# Tuning an antibody against MJ0241

The target is MJ0241, an uncharacterized protein from Methanocaldococcus jannaschii: MKVVGLTKKIMEHLKEPITIKELAKKLNMHPKNLDVKIRVLRDLGLVETKKGRNGGVRLTKEGLYLLEKGEITLGSLKLQIVAKDRIGLLADITSRISKIGGNITSTVLEREGDEVIIYLVVENVDKDEIKNTLEDVVEKISILW

The starting binder is an antibody Fv: VH: QVQLQESGPGLVKPSETLSLTCTVSGFSISRSMSHWVRQAPGKGLEWLGVILPAIGAGYNTPFTSRLTISVDTSKNQFSLKLSSVTAADTAVYYCAREGSTAFDHWGQGTLVTVSS VL: EIVLTQSPDFQSVTPKEKVTITCRASQSVRKFLHWYQQKPDQSPKLLIKHATTLLSGIPSRFSGSGSGTDFTLTINSLEAEDAATYYCQQSWESPPTFGQGTKLEIK

Folding the sequences together gives this model.
């Protein structure tokens, strides 16, 4: 995983145990959104929960190593999107991806009649997050490989 | 006018690498996905993989360890390398363009035979 | 992976008859189903994209119908030149997959 942006900020605050409520306050984030991010990091083995009165969430040994090295590239999602062409379509799609923390690294757009075929490479987001945020504005979204 | 044409050796020895090139005209390989599809004699169509320079190459699961697809945008060409071939890789190999999610243009195909 | 099953596998047909070929998908592919014609020793040729849209230059005797999981290719008055193998293909999700083919021969 490449540790950049919001993920890096979160991990930098987890060198010592901190509660999600306290961390959300420090980062000016909604606790629900932070909890989703922490859950993903926990599933990757990069953070852990410490029980007790001085408990909270903190980096694992692996998580601290990655933060200090800055070396593991998360796989990128490669997407094909089919949508009806309209004013503001691309802006709507890219804004939605940005709001869930996606980083778009490549875009190819092809127009075909009244439809647009959009190819994207997106980092830092899960396939289910992308599908959920885009499904009501596109005719098709598929993960290519 | 969109055209695709496969080129490469028609005979490859077992365990060696099958190498093909598709030369395209009438469209830019930077703007549309370019695919490889094969057909064993008397059999159906089998998708191998795809390339779009800005997003990279993708491969059908059985071929991920043996197949490499690459592109030369300056020549408007894309290529296939399939390593460690056996008689099961004997097929007609097609390159194809994707338009409107369908394979709207195909090369004429080239037969590659894997034999000693 | 989405499996496409065509029916029939083979059909021997008299010219001028109506021919119907079906394609069934293992899950919904919406409209993202395409039909190809392949004559002996030729590459496939796209006939119909998105279930129903006939490509330019394809004779009007060809038509497609269906959506979701059940699709039909129809040839309303078969001509001798229509002897070929026909394939359906889905582009709803990766990998793209093809049906097993339907071979039409002239009696």
């Amino acid at each position: 995983m490449k540790v950049v942006g919001l993920t890096k900020k979160i991990m930098e605050h987890l060198k010592e145990p901190i509660t999600i409520k306290e961390l959300a306050k420090k980062l000016n984030m909604h606790p629900k959104n932070l909890d989703v991010k922490i859950r993903v990091l926990r599933d990757l083995g990069l953070v852990e929960t410490k029980k007790g009165r001085n408990g909270g969430v903190r980096l694992t040994k692996e998580g601290l190593y990655l933060l200090e090295k800055g070396e593991i590239t998360l796989g990128s999602l490669k997407l094909q999107i089919v949508a009806k062409d309209r004013i503001g379509l691309l802006a709507d799609i890219t804004s939605r991806i940005s709001k869930i923390g996606g980083n778009i690294t490549s875009t190819v757009l092809e127009r075909e009649g009244d439809e647009v075929i959009i190819y994207l490479v997106v980092e830092n987001v899960d396939k289910d997050e992308i599908k959920n945020t885009l499904e009501d504005v596109v005719e098709k979204i598929s993960i290519l490989w | 006018q969109v055209q695709l044409q496969e080129s490469g050796p028609g005979l490859v020895k077992p365990s060696e690498t099958l190498s093909l090139t598709c030369t395209v005209s009438g469209f830019s390989i930077s703007r549309s996905m370019s695919h490889w599809v094969r057909q064993a004699p008397g059999k159906g169509l089998e998708w191998l993989g795809v390339i779009l320079p800005a997003i990279g190459a993708g491969y059908n699961t059985p071929f991920t360890s043996r197949l490499t697809i690459s592109v030369d945008t300056s020549k408007n060409q894309f290529s296939l390398k399939l390593s460690s071939v056996t008689a099961a890789d004997t097929a007609v190999y097609y390159c194809a363009r994707e338009g409107s999610t369908a394979f709207d243009h195909w090369g004429q195909g080239t037969l590659v035979t894997v034999s000693s | 992976e989405i499996v496409l099953t065509q029916s029939p596998d083979f059909q021997s047909v008299t010219p001028k008859e109506k021919v119907t070929i079906t394609c069934r998908a293992s899950q919904s592919v919406r409209k993202f189903l395409h039909w190809y014609q392949q004559k002996p020793d030729q590459s496939p040729k796209l006939l119909i994209k998105h279930a129903t849209t006939l490509l330019s230059g394809i004779p009007s005797r060809f038509s497609g119908s269906g959506s979701g999981t059940d699709f039909t290719l129809t040839i309303n008055s078969l001509e001798a030149e229509d002897a070929a193998t026909y394939y359906c293909q889905q582009s709803w999700e990766s990998p793209p997959t093809f049906g097993q083919g339907t071979k039409l021969e002239i009696k």

The site spans several target strands and the terminal loop residues Leu144 and Trp145. It mixes hydrophobic surfaces, including Val108 and Tyr119, with lysines and glutamates.

Antibody residues take H: for the heavy chain or L: for the light, while target residues have no prefix. Numbering is sequential along each chain. Each candidate is built on, and compared with, the best design so far, the incumbent. All structures and binding outcomes here are computer predictions, not measurements.

## 1. H:Ala54 to Met

With H:Ala54 to Met, the binder is predicted to hold the target about as firmly. This CDR-H2 position keeps its backbone hydrogen bond to Ser106, and the longer side chain reaches Val108, but the extra packing brings no clear benefit.

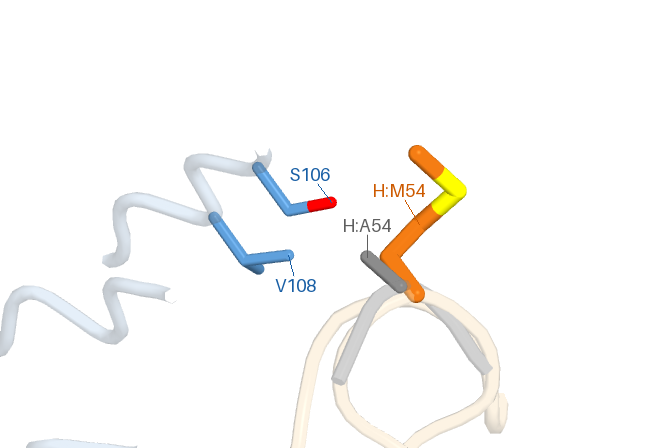
H:Ala54 to Met beside Ser106 and Val108, with the old side chain gray, the new one orange and target residues blue. In every panel, a dashed line is a polar contact in that particular model; the text counts only contacts that most of the models share.

## 2. H:Gly58 to Tyr

After H:Gly58 to Tyr, affinity is expected to decrease. The ring rests against Trp145, which glycine only grazed, but two hydrogen bonds disappear: H:Ala57 to Trp145 and L:Ser94 to Leu144. Bulk here may disturb the fit around the target's tail.

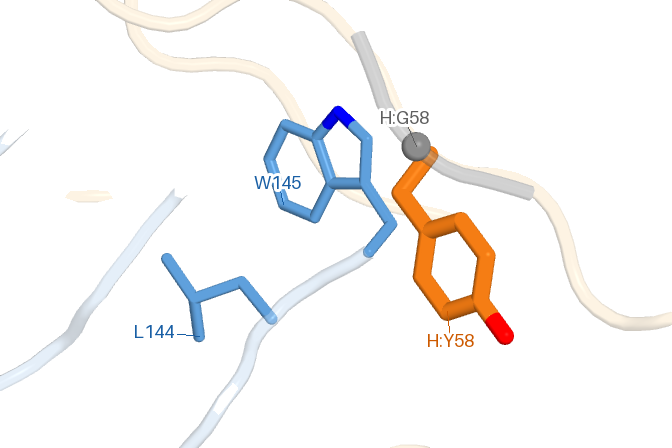
H:Gly58 to Tyr, shown with Leu144 and Trp145.

## 3. H:Arg31 to Tyr and L:Lys31 to Ser

Carrying H:Arg31 to Tyr and L:Lys31 to Ser, the binder is predicted to attach with similar firmness. The heavy position gives up a salt bridge to Glu110 and a hydrogen bond to Leu109's backbone; the light one loses salt bridges to Glu115 and Glu139. The contacts do not explain why this costs so little.

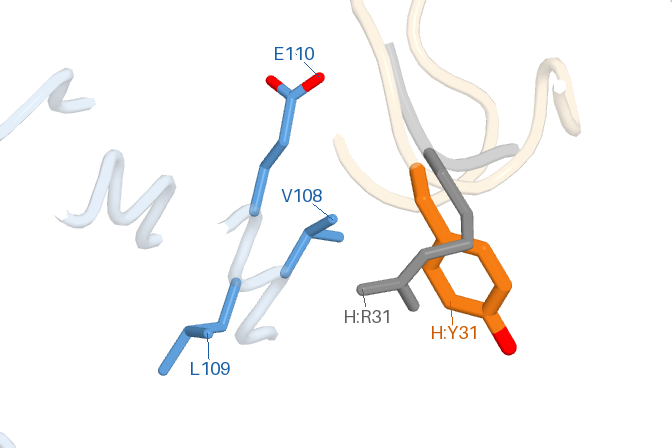
H:Arg31 to Tyr near Val108, Leu109 and Glu110.

## 4. H:Ala54 to Thr and L:Phe32 to Ile

Taken together, H:Ala54 to Thr and L:Phe32 to Ile appear to strongly disfavor modelled binding. Threonine trades the Ser106 hydrogen bond for packing against Val108, which H:Leu52 relinquishes. In CDR-L1, isoleucine keeps the ring's contact with Lys140 but loses Val82. Either branched side chain could be responsible.

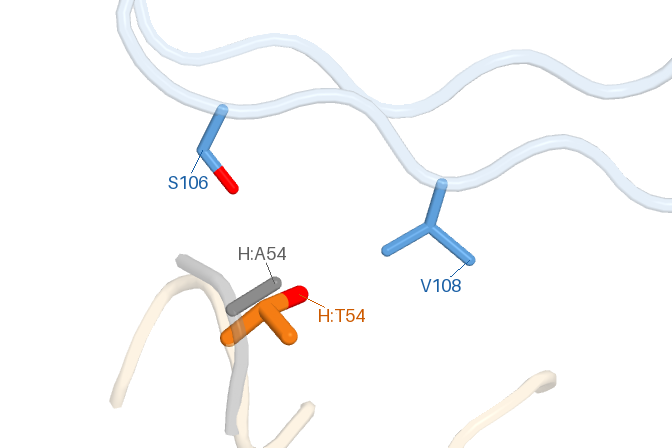
H:Ala54 to Thr beside Ser106 and Val108.

## 5. H:Leu52 to Val and H:Gly56 to Glu

With H:Leu52 to Val and H:Gly56 to Glu, the predicted hold is far weaker. The pose shifts, and the shorter valine meets Trp145 instead of Val108 and Tyr119. Glutamate gains a salt bridge to Lys78, but H:Met33 loses Leu144 and Trp145. The new charge pair apparently cannot offset the disrupted packing.

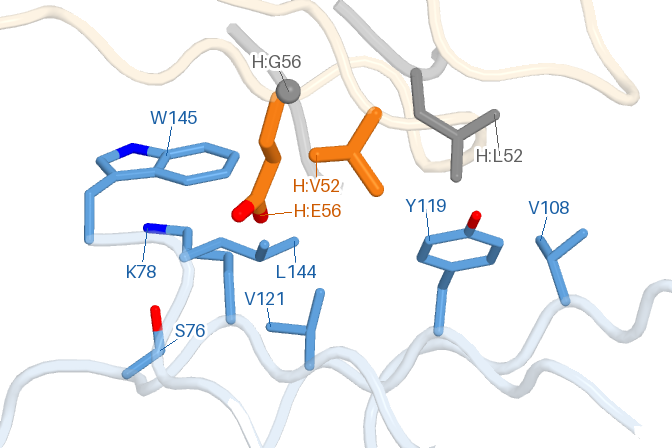
H:Leu52 to Val and H:Gly56 to Glu among Lys78, Val108, Tyr119 and Trp145.

## 6. H:Val50 to Trp and H:Ile55 to Tyr

Following H:Val50 to Trp and H:Ile55 to Tyr, computed affinity falls. Both original residues touch Trp145; both replacements meet Leu144 instead, in a different pose that lacks position 55's backbone hydrogen bond to Lys78. Two large rings may be too much for the original arrangement.

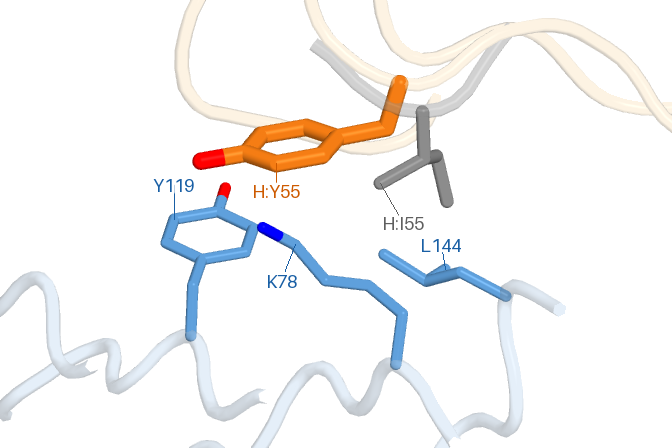
H:Ile55 to Tyr with Lys78, Tyr119 and Leu144, the old binder overlaid on the new pose.

## 7. H:Glu98 to Gln and L:Ser94 to Phe

Carrying H:Glu98 to Gln and L:Ser94 to Phe, the binder is expected to attach less firmly. In CDR-H3, neutral glutamine hydrogen-bonds to Tyr119 instead of Gln80. In CDR-L3, phenylalanine sacrifices serine's hydrogen bond to Leu144's backbone but covers both Leu144 and Trp145. This pair alone cannot tell us which change hurts.

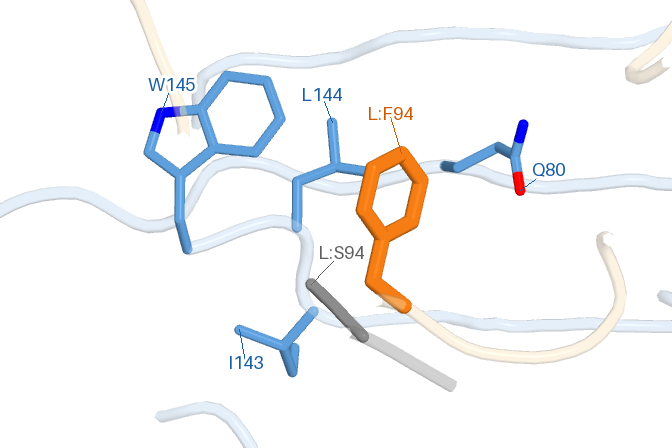
L:Ser94 to Phe with Gln80, Ile143, Leu144 and Trp145.

## 8. H:Gly99 to Lys

Taken on its own, H:Gly99 to Lys appears to slightly favor predicted binding. Glycine had no lasting contact, whereas lysine forms a salt bridge with Glu112. H:Ser100 also engages Glu110 and Glu112, and framework residue L:Lys49 pairs with Glu112. Positive charge plausibly suits this acidic stretch, and the candidate becomes the incumbent.

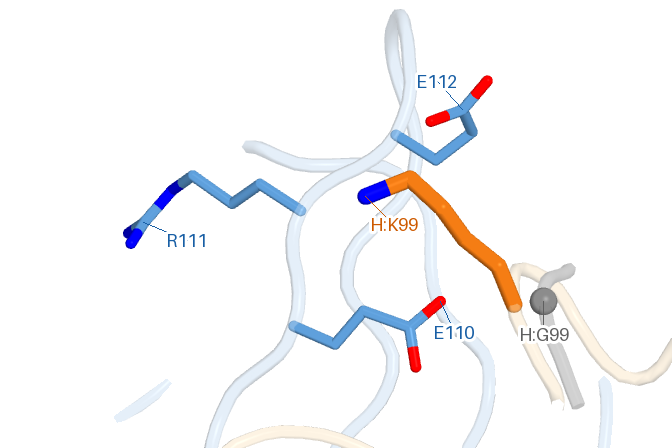
H:Gly99 to Lys beside Glu110, Arg111 and Glu112.

## 9. H:Ile55 to Leu and L:Phe32 to Tyr

With H:Ile55 to Leu and L:Phe32 to Tyr, the binder is predicted to hold more firmly. Leucine preserves the backbone hydrogen bond to Lys78 and packing against Lys78, Tyr119, Val121 and Trp145, dropping Leu120. Tyrosine keeps a ring against Lys140 but leaves Val82. These contacts offer no obvious reason for the gain. Both substitutions carry forward.

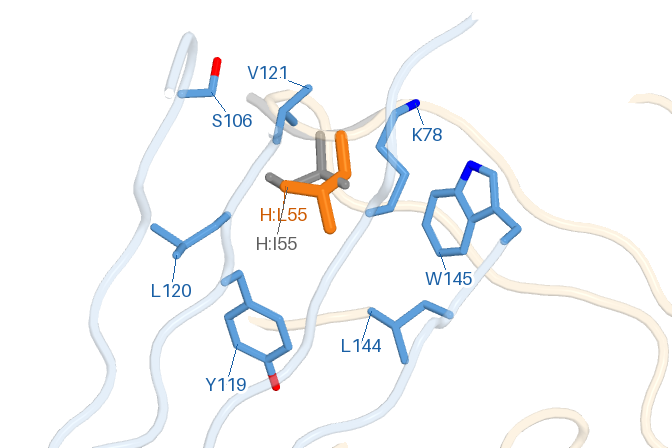
H:Ile55 to Leu among Lys78, Tyr119, Leu120, Val121 and Trp145.

## 10. H:Gly56 to Met and L:Ser91 to Tyr

After H:Gly56 to Met and L:Ser91 to Tyr, affinity is expected to drop sharply. Previously, glycine brushed Trp145 and serine's backbone hydrogen-bonded to Lys140. The new complex cannot be placed reliably, so crowding at these small residues is only a guess.

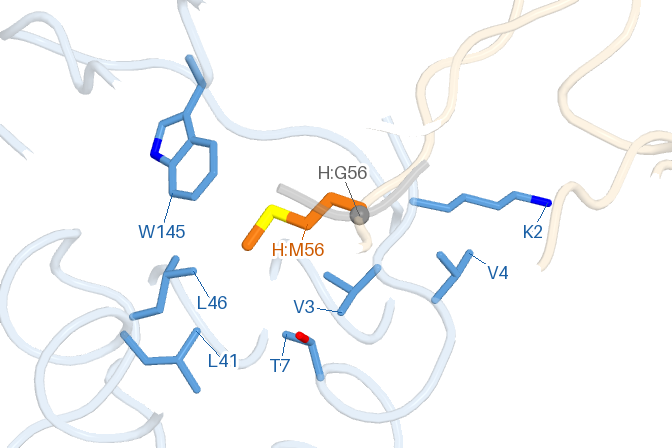
H:Gly56 to Met with Val3, Val4, Leu41 and Trp145, the old binder overlaid on the new pose.

## 11. H:Ala54 to Thr and L:Lys31 to Tyr

Carrying H:Ala54 to Thr and L:Lys31 to Tyr, the modelled binder attaches less firmly. Heavy position 54 only skims the target before and after. Tyrosine replaces salt bridges to Glu115 and Glu139 with a hydrogen bond to Glu115. Charge loss alone is a doubtful explanation, since candidate 3 tolerates serine here; the ring or the threonine may matter.

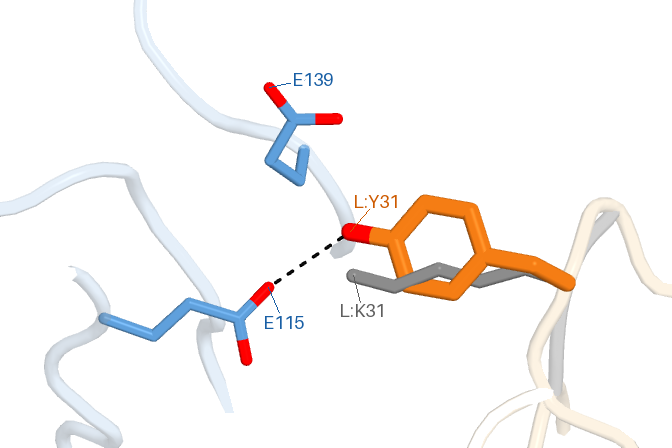
L:Lys31 to Tyr beside Glu115 and Glu139.

## 12. H:Lys99 to Gly

By itself, reverting H:Lys99 to Gly appears neutral for predicted binding. In this incumbent, lysine lies against Glu110 without its earlier salt bridge. Removing it costs the H:Ser100 and L:Lys49 contacts, but H:Arg97 pairs with Glu110 and Glu112, perhaps compensating. The incumbent keeps its lysine.

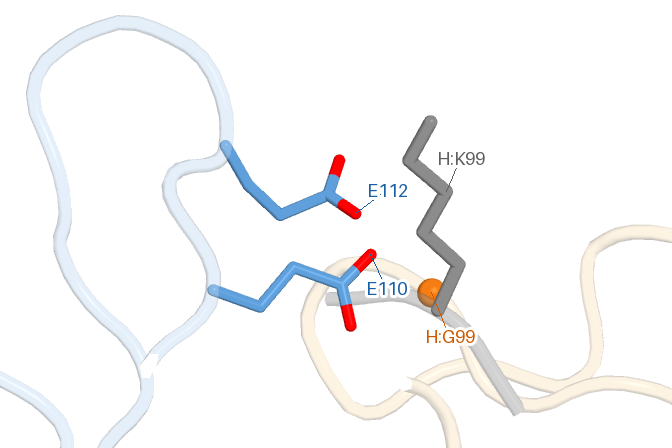
H:Lys99 to Gly near Glu110 and Glu112.

## 13. L:His50 to Asn and L:Trp92 to Glu

With L:His50 to Asn and L:Trp92 to Glu, the predicted hold weakens. Asparagine loses histidine's faint touch on Glu115, and glutamate exchanges tryptophan's packing against Lys140 for a backbone hydrogen bond. Light-chain salt bridges to Glu112 and Glu115 also vanish. Losing the ring, or adding negative charge near an acidic surface, could be the cause.

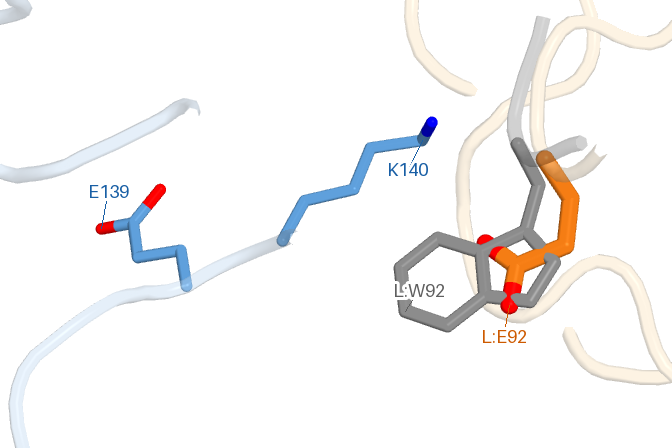
L:Trp92 to Glu beside Glu139 and Lys140.

## 14. H:Gly58 to Glu and L:Ser94 to Ile

Following H:Gly58 to Glu and L:Ser94 to Ile, computed affinity falls steeply. Isoleucine still touches Leu144 but cannot make serine's hydrogen bond. Glutamate presses against Trp145, and H:Ala57 loses its hydrogen bond there, just as in candidate 2. That repetition suggests heavy position 58 is best left as glycine.

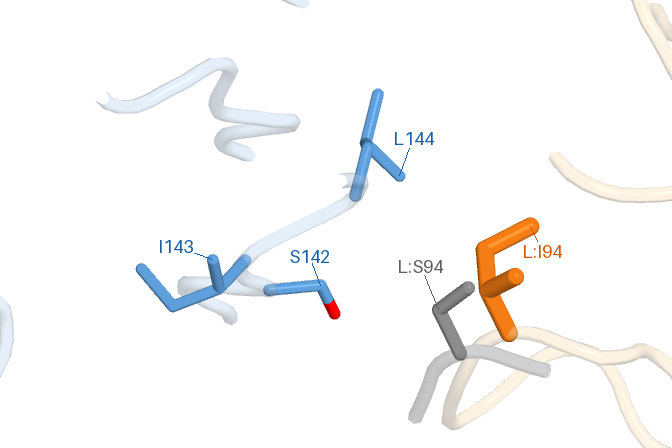
L:Ser94 to Ile with Ser142, Ile143 and Leu144.

## 15. L:Lys31 to Arg and L:Ser94 to Phe

Carrying L:Lys31 to Arg and L:Ser94 to Phe, the binder is predicted to attach slightly more firmly. Arginine retains the salt bridges to Glu115 and Glu139. Phenylalanine trades a hydrogen bond for packing across Leu144 and Trp145, and H:Met33 regains Trp145. Both substitutions join the incumbent, though neither can claim sole credit.

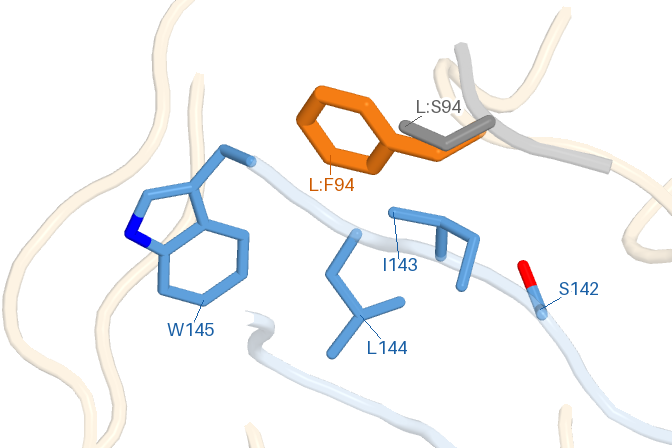
L:Ser94 to Phe with Ser142, Ile143, Leu144 and Trp145.

## 16. H:Ala102 to Lys

Taken alone, H:Ala102 to Lys appears to leave modelled binding about the same. Lysine forms a salt bridge to Glu112 where alanine had no stable contact. Glu112 already pairs with L:Lys49, so another partner may add little. The incumbent stands.

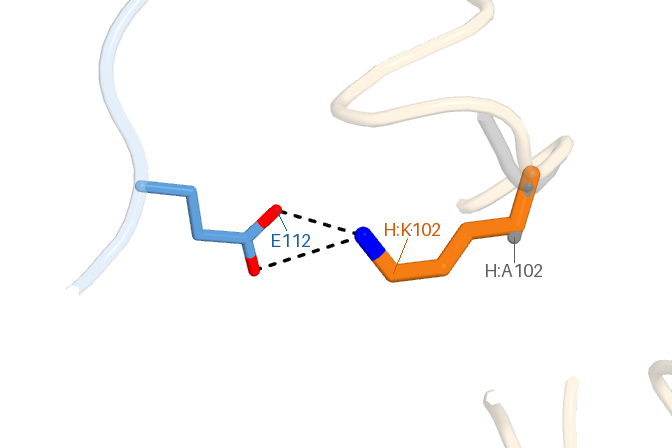
H:Ala102 to Lys beside Glu112.

## What MJ0241 wants from a binder

The best design is candidate 15: VH: QVQLQESGPGLVKPSETLSLTCTVSGFSISRSMSHWVRQAPGKGLEWLGVILPALGAGYNTPFTSRLTISVDTSKNQFSLKLSSVTAADTAVYYCAREKSTAFDHWGQGTLVTVSS VL: EIVLTQSPDFQSVTPKEKVTITCRASQSVRRYLHWYQQKPDQSPKLLIKHATTLLSGIPSRFSGSGSGTDFTLTINSLEAEDAATYYCQQSWEFPPTFGQGTKLEIK

It combines H:Ile55 to Leu, H:Gly99 to Lys, L:Lys31 to Arg, L:Phe32 to Tyr and L:Ser94 to Phe. Its predicted binding is far better than the starting design's, and its interface is modelled with confidence.

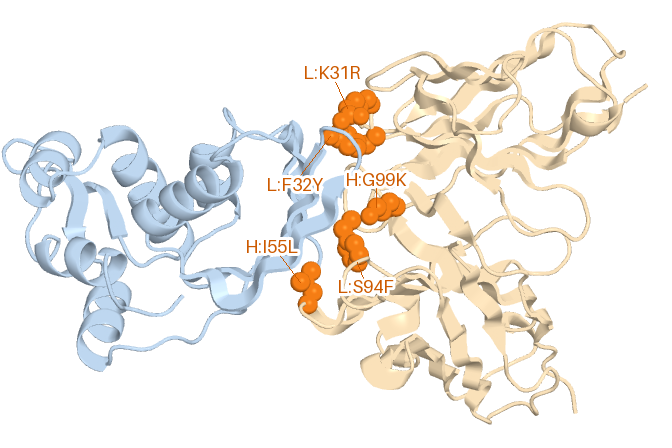
The final complex, with the target pale blue, the binder pale orange and substituted side chains as orange spheres.

The predictions favor hydrophobic side chains of moderate size at H:Met33, H:Val50, H:Leu52 and H:Leu55, together covering Val108, Tyr119, Val121 and Trp145. On the light chain they favor rings: L:Tyr32 and L:Trp92 against Lys140, and L:Phe94 across Leu144 and Trp145.

They also favor keeping H:Glu98, which hydrogen-bonds to Gln80. Since L:Phe94 features in the best design, glutamine is the likelier liability in candidate 7. Positive residues such as L:Arg31 and L:Lys49 complement the target's glutamates, although additional lysines bring slight predicted gains at most.

The predictions argue against enlarging H:Gly58 and, with less certainty because the substitutions come in pairs, against enlarging H:Gly56 or L:Ser91, shortening H:Leu52, or placing threonine at heavy position 54 or large rings at heavy positions 50 and 55.